Side-chain changes in an antibody Fv modelled against an Mtc1 family protein

The target is an Mtc1 family protein from Actinomycetes: MAWTWRFEKSDGTETEPALTPDEFTTQGDAESWIGEFWKELLEGGAEQVTLFEDATKIYGPMSLQAD

Starting Fv, with heavy (HC) and light (LC) chains each numbered sequentially: VH: QVQLQESGPGLVKPSETLSLTCTVSGGSISEDGYYWGWIRQPPGKGLEWIGSIYYSGTPYYNPSLKSRVTISVDTSKNQFSLKMNSMTAADTAVYYCARSAYYGSDNSDYVVNYPFDYWGQGTLVTVSS VL: QSALTQPPSVSGAPGQRVAISCTGSSANIGSHTYVHWYQQLPRTAPKLLIYGNNQRPSGVPDRFSGSQSGTSASLVITGLQPEDEADYFCQSYKFIGFTFVFGTGTKVTVL

A model of the two together, with the target as the first chain:
Amino acid sequence: MAWTWRFEKSDGTETEPALTPDEFTTQGDAESWIGEFWKELLEGGAEQVTLFEDATKIYGPMSLQAD
Amino acid sequence: QVQLQESGPGLVKPSETLSLTCTVSGGSISEDGYYWGWIRQPPGKGLEWIGSIYYSGTPYYNPSLKSRVTISVDTSKNQFSLKMNSMTAADTAVYYCARSAYYGSDNSDYVVNYPFDYWGQGTLVTVSS
Amino acid sequence: QSALTQPPSVSGAPGQRVAISCTGSSANIGSHTYVHWYQQLPRTAPKLLIYGNNQRPSGVPDRFSGSQSGTSASLVITGLQPEDEADYFCQSYKFIGFTFVFGTGTKVTVL
């Protein structure tokens, strides 16, 4: 069971992130990783993220852009 | 059923460090889907989130408190703890530990829900000047 | 970190309807993040009352209901009872930074 992020532009098209995470074994670890690196991801061109457990979408897209 | 209990001193001197422990029973803090949090409430005032921790991950803190807060876990004791440095009279409050649980959706909404579903009784911490 | 905005107090007679607003920003209400509500009876810990905008946990009476529109949420109490006199807090979380945000709180007084 693997937790992964899909990195996207605001129009939903997939983009390659500035940082490439490994697969995570828990949802909390995947979420903690975004919490730590969201600024670098945004500066590198990712604008939103979608969370998957294996092939199942769990939630998203969630904007990386601040208020 | 999960229960949370705060423990620690009720009186702290100004400039000293608050240290609180939350003991979890009826469940394991090492389960996926839960963040373990500290929330405080000054007398007669509202709730303020201090921070939360995933048992294997990095803790998250309220940005206004981050410079003086440390949250940690001890999975072998089924506990998590709060340390808050440089206490002042403004930090006098009831301190709660609580669990926030993922309440996901099974449909097209794809929502993120982390309500605090179980709370400790709270412990009053007074900072005497 | 900004709190969600609630009126400081509302009041009603037994049997009446009261509503409590909760206003945030697009970053913390409505972008796949929803509002939760807590009831805090005098001298007790908060208790989860409504989650996911409008879902009632087991044991919560159906006279409590929630809704969300845009960047605002509302808790409605119909058939107001004396035991509903309490403080009510809304809460969401902010995805950026993974922070939890509480409302300023509303005291409900039963006349």

All structures and binding effects are computed rather than measured, and may be mistaken.

Round 1 combines HC Asp32Asn, Tyr110Leu and Val112Met with LC His32Ser, and predicted affinity is lower. HC Leu110 gains a backbone hydrogen bond to target Gly60 but leaves Lys57, while HC Met112 reaches target Glu31. The small LC Ser32 gives up packing on target Met62, so lost ring contacts may outweigh the gains.

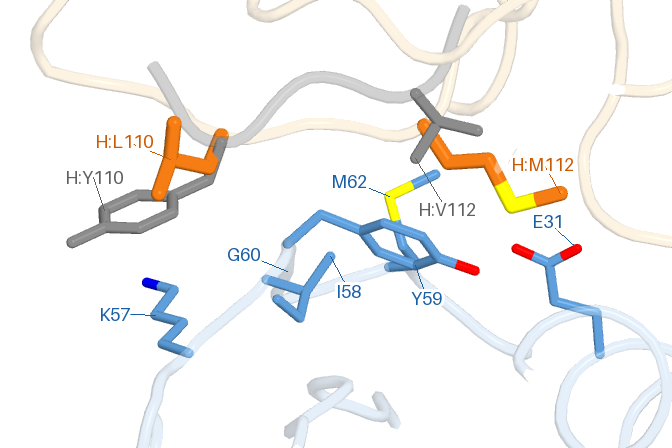
HC Tyr110Leu and Val112Met near target Tyr59 and Met62, with old side chains gray, new ones orange and target residues blue. Each close-up shows one of several predicted models, with close polar atoms joined by dashes; the text goes by what most predictions agree on, which may be fewer bonds.

In round 2, HC Tyr54Trp, Tyr110Glu and Tyr114Asn with LC Ile96Gln are predicted to be deleterious. LC Gln96 adds a hydrogen bond to the target Gln65 backbone. However, HC Asn114, probably too short, loses target Glu31, and HC Glu110 only grazes target Tyr59, where the tyrosine packed.

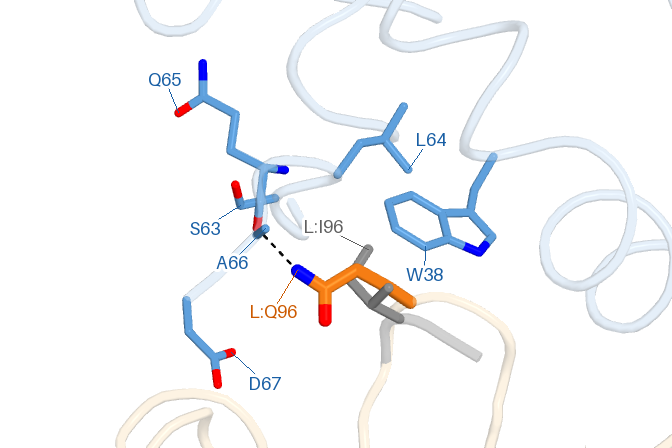
LC Ile96Gln beside target Trp38, Leu64 and Gln65.

Round 3 introduces HC Val111Gly and Val112Leu with LC Ile96Lys and Phe98Met; the modelled interface improves, and this becomes the current lead. LC Lys96 still packs on target Trp38 and Leu64, adding a hydrogen bond to the Ala66 backbone and a salt bridge to Asp67. Its hydrocarbon stem and charged tip plausibly suit this mixed surface, offsetting reduced packing by HC Leu112 and LC Met98.

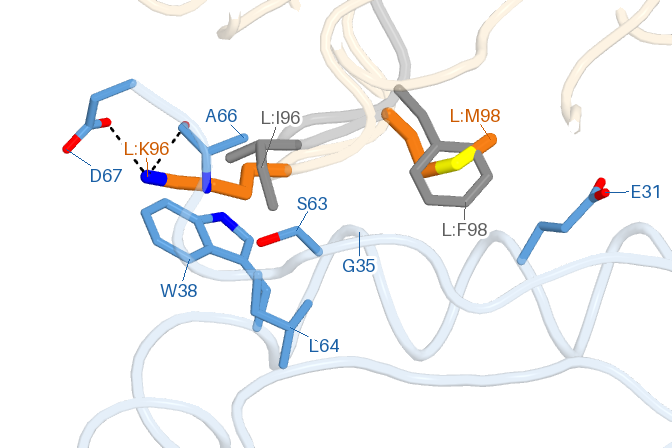
LC Ile96Lys and Phe98Met with target Gly35, Trp38, Leu64 and Asp67.

Round 4 adds HC Glu31Asp, Tyr60Phe and Tyr102Arg with LC Tyr93Phe. The variant is predicted to bind more tightly, and all four changes carry forward. HC Arg102 stays against target Gln27 and gains a salt bridge to Glu31, a plausible benefit on an acidic helix. Lacking a hydroxyl, HC Phe60 trades hydrogen bonds to target Ser32 for packing across Ser32, Gly35 and Glu36. The other two positions make no stable contact.

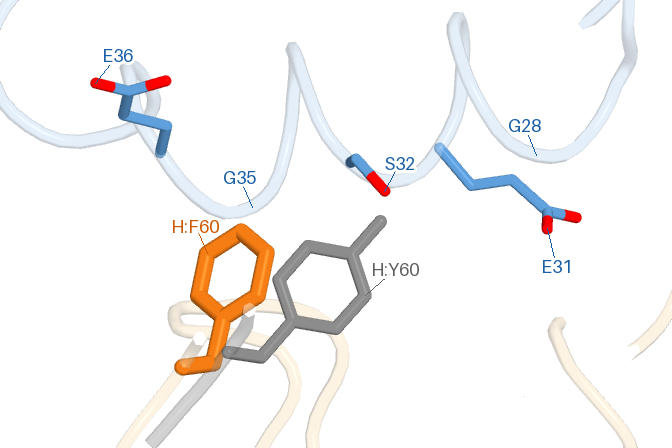
HC Tyr60Phe against target Ser32, Gly35 and Glu36.

With HC Tyr54His and Arg102Thr plus LC Lys96Ser and Met98Lys in round 5, predicted affinity is much lower. The three shortened side chains lose the hydrogen bond to target Thr26 and the salt bridges to Glu31 and Asp67. New hydrogen bonds from LC Lys98 to target Glu31 and Ser32 apparently cannot compensate.

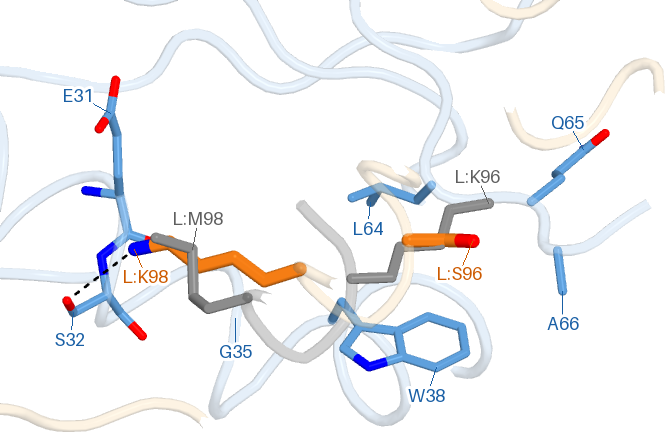
LC Lys96Ser and Met98Lys near target Glu31, Ser32 and Trp38.

Round 6 tries HC Ser108Arg and Gly111Asn with LC Ala27Val and Phe95Leu, and the modelled interface deteriorates. LC Leu95 meets target Trp5 and Glu31 instead of Ile34, Met62 and Leu64, a hydrophobic patch that may prefer the broader ring. HC position 108 also loses its backbone bond to target Gly60.

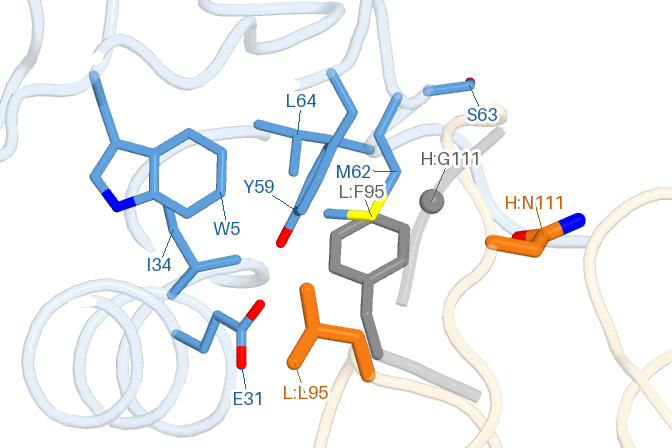
LC Phe95Leu and HC Gly111Asn with target Trp5, Ile34, Met62 and Leu64.

In round 7, HC Tyr54Asp, Arg102Tyr and Gly111Arg with LC Ser26Arg leave the Fv far less likely to bind, by the model. HC Tyr102 exchanges the salt bridge to target Glu31 for contacts with Ile58 and Tyr59. HC Asp54 loses the ring's packing and hydrogen bond, and may be repelled by target Asp29.

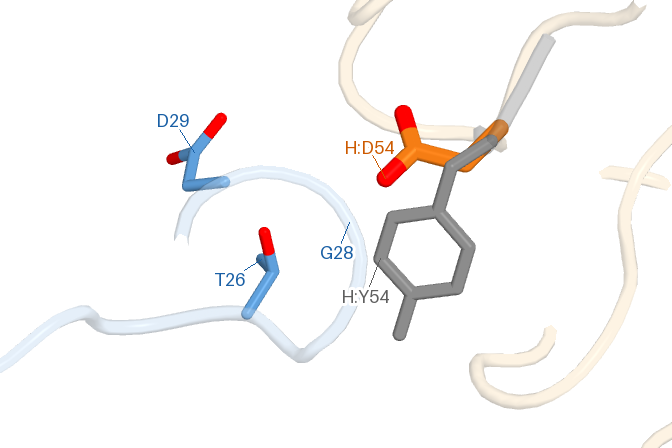
HC Tyr54Asp near target Thr26, Gly28 and Asp29, with the old binder superposed on the new pose.

Round 8 brings HC Tyr54Gly, Thr58Val and Gly111Gln with LC His32Tyr, a set predicted to be deleterious. LC Tyr32 gains contacts with target Tyr59 and Gly60. Yet HC Gly54 has no side chain to cover target Gly28 and Asp29, and HC Val58 leaves target Ser32, suggesting a poorer fit along the helix.

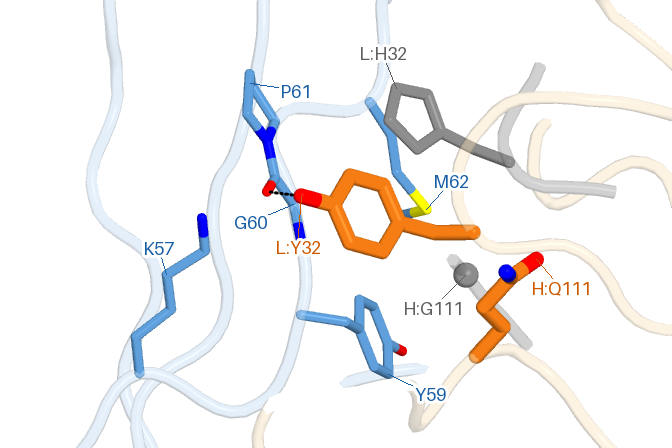
LC His32Tyr and HC Gly111Gln beside target Tyr59, Gly60 and Pro61.

The round 9 variant, carrying HC Asp32Asn, Phe60Glu, Tyr110Asp and Gly111Asn, is predicted to bind more weakly. HC Asn32 hydrogen-bonds to target Gln27, but HC Glu60 replaces broad ring packing with a hydrogen bond to target Ser32. Negative charge may also be unwelcome near target Glu36.

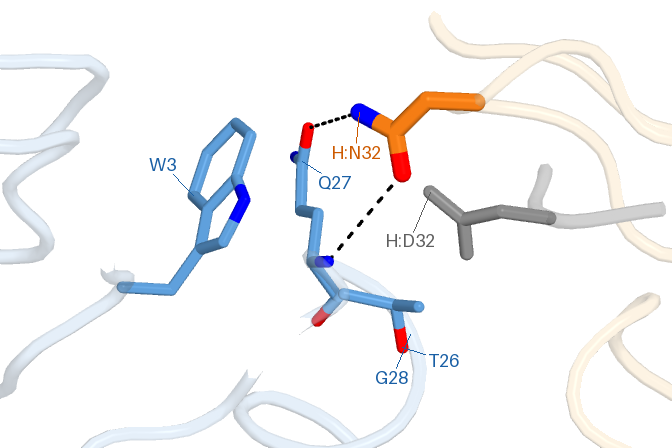
HC Asp32Asn with target Thr26, Gln27 and Gly28.

Round 10 combines HC Asp32Tyr, Tyr35Phe and Tyr114Phe with LC Phe95Asp, and the model finds binding much less likely. The complex cannot be placed reliably, so its contacts are unknown. Possible causes are the loss of hydroxyls that served target Gly28, Ser32 and Glu31, and a charge facing hydrophobic Met62 and Leu64.

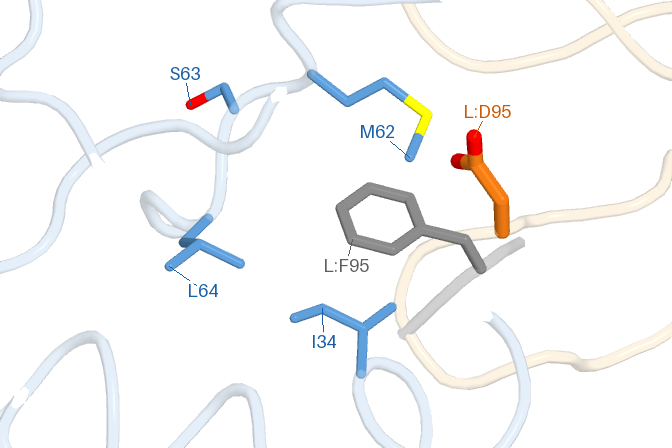
LC Phe95Asp near target Ile34, Met62 and Leu64, with the variant superposed on the earlier design's pose.

Round 11 pairs HC Pro115Tyr with LC Phe100His; predicted affinity is higher, and both enter the current lead. Neither position steadily touches the target before or after. HC Tyr35 gains a bond to the target Ser32 backbone, while LC Lys96 loses its salt bridge. These contacts do not explain the gain, which may be indirect.

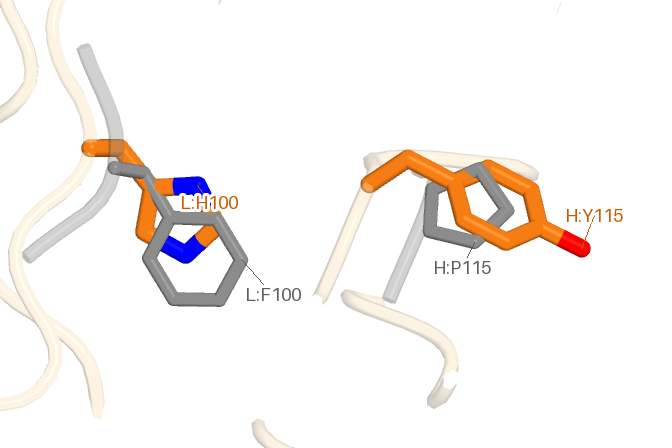
HC Pro115Tyr and LC Phe100His, with no target residue near enough to show.

In round 12, HC Ser108Arg and Leu112Tyr are predicted to be roughly neutral, and are not kept. HC Tyr112 covers target Glu31, Tyr59 and Met62 as leucine does, suggesting room for a ring. HC Arg108 firms up a glancing contact, reaching target Lys57 and the Gly60 backbone without evident net benefit.

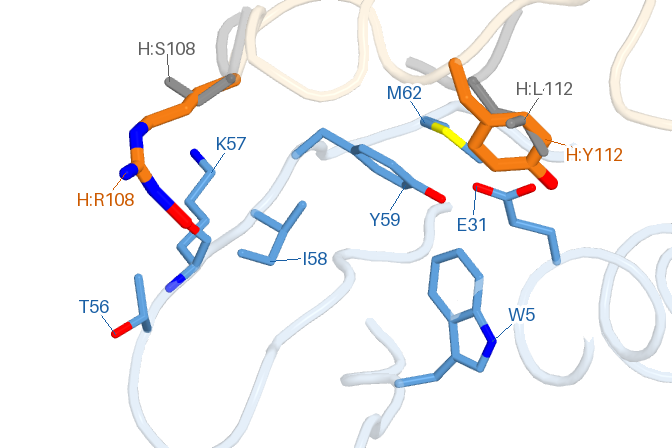
HC Leu112Tyr and Ser108Arg with target Glu31, Lys57, Tyr59 and Met62.

Round 13 applies HC Phe60Tyr, Gly104Ser and Leu112Val with LC Lys96Ile, and the modelled interface deteriorates sharply. LC Ile96 preserves packing but has no amine to bond with the backbone of target Leu64 and Gln65. The shorter HC Val112 retains only target Tyr59. Both losses plausibly contribute.

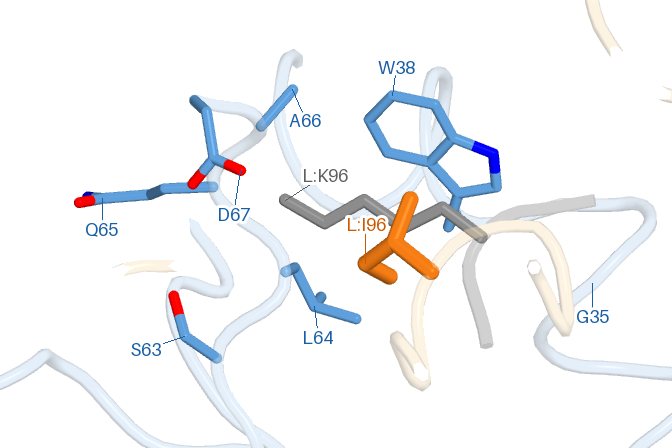
LC Lys96Ile beside target Trp38, Leu64 and Gln65.

For HC Thr58Ser, Ser108Ala and Tyr110Phe with LC Gly97Pro in round 14, predicted affinity is far lower. LC Pro97 loses glycine's backbone hydrogen bond to target Gly35, perhaps because proline lacks an amide hydrogen and constrains the loop. HC Ser58 swaps packing on target Ser32 for a hydrogen bond to Asp29, and HC Ala108 bonds to the target Gly60 backbone.

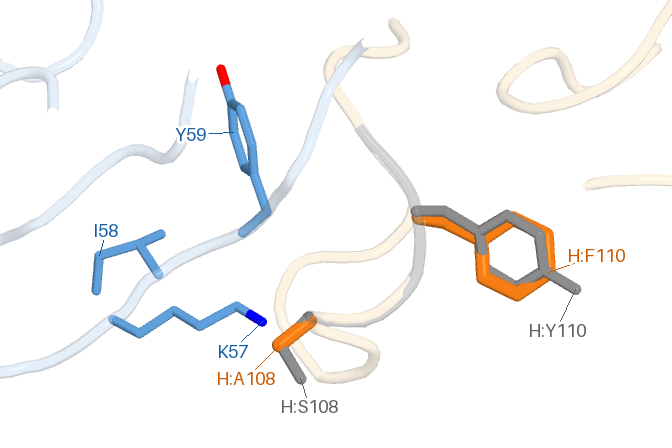
HC Ser108Ala and Tyr110Phe near target Lys57, Ile58 and Tyr59.

Round 15 makes HC Asp32Ser and Tyr54His, giving an Fv predicted to bind more weakly. HC Ser32 rests on target Thr26 but loses the bond to the Gly28 backbone. HC His54 keeps target Asp29 while losing Thr26 and Gly28, consistent with its shorter reach.

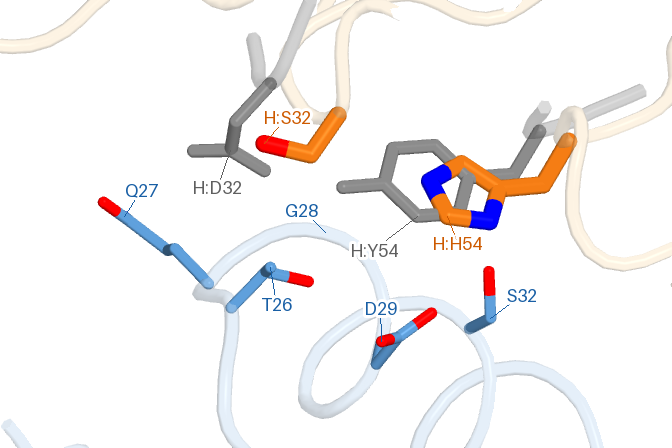
HC Tyr54His and Asp32Ser with target Thr26, Gly28 and Asp29.

In round 16, HC Asp32Ser, Arg102Val and Ser108Pro with LC Met98Phe are predicted to be strongly deleterious. HC Val102, short and uncharged, loses both target Gln27 and the Glu31 salt bridge. Contacts from HC Pro108 to target Lys57 and Gly60, and a restored LC Lys96 salt bridge, appear insufficient to compensate.

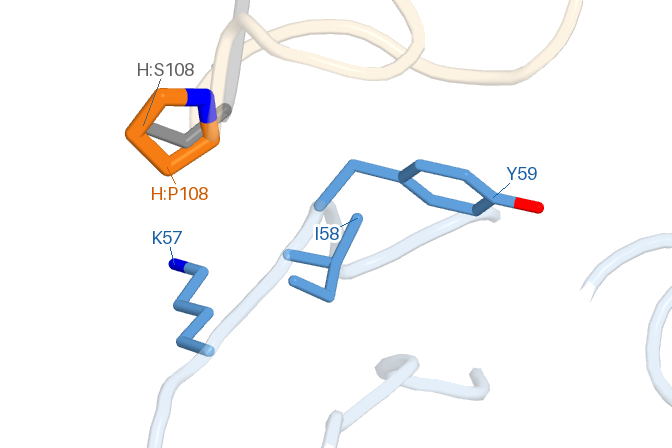
HC Ser108Pro beside target Lys57, Ile58 and Tyr59.

The best design overall retains the changes of rounds 3, 4 and 11, and is predicted to bind much more tightly than the start: VH: QVQLQESGPGLVKPSETLSLTCTVSGGSISDDGYYWGWIRQPPGKGLEWIGSIYYSGTPFYNPSLKSRVTISVDTSKNQFSLKMNSMTAADTAVYYCARSARYGSDNSDYGLNYYFDYWGQGTLVTVSS VL: QSALTQPPSVSGAPGQRVAISCTGSSANIGSHTYVHWYQQLPRTAPKLLIYGNNQRPSGVPDRFSGSQSGTSASLVITGLQPEDEADYFCQSFKFKGMTHVFGTGTKVTVL

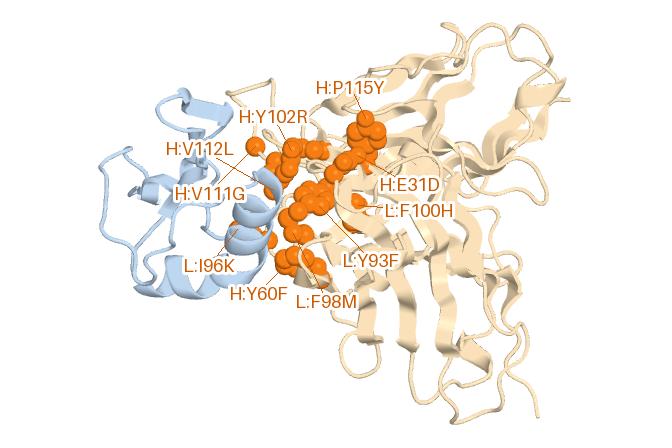
The final complex, with the target pale blue, the binder pale orange and side chains that differ from the start as orange spheres.

No change is tested alone, so individual preferences remain inferences. Along the target helix from Gln27 to Glu36, the predictions favor a long cation, HC Arg102, opposite target Glu31, and a packing ring at HC Phe60. Hydroxyl-bearing HC Tyr35, Tyr54, Ser56 and Tyr114, together with HC Asp32, supply hydrogen bonds to the helix and the adjoining target Thr26. Against target Tyr59 and Met62, HC position 112 appears to accept leucine or tyrosine.

On the light chain, the predictions favor aromatic LC Phe95 against target Met62 and Leu64, and flexible LC Gly97 beside target Gly35. At LC position 96 they favor lysine, whose packing and backbone hydrogen bonds persist in the best design even without its salt bridge. They disfavor combinations that replace HC Tyr54, HC Arg102 or LC Lys96, put proline at LC position 97, or exchange the contacting aromatic rings for acidic side chains.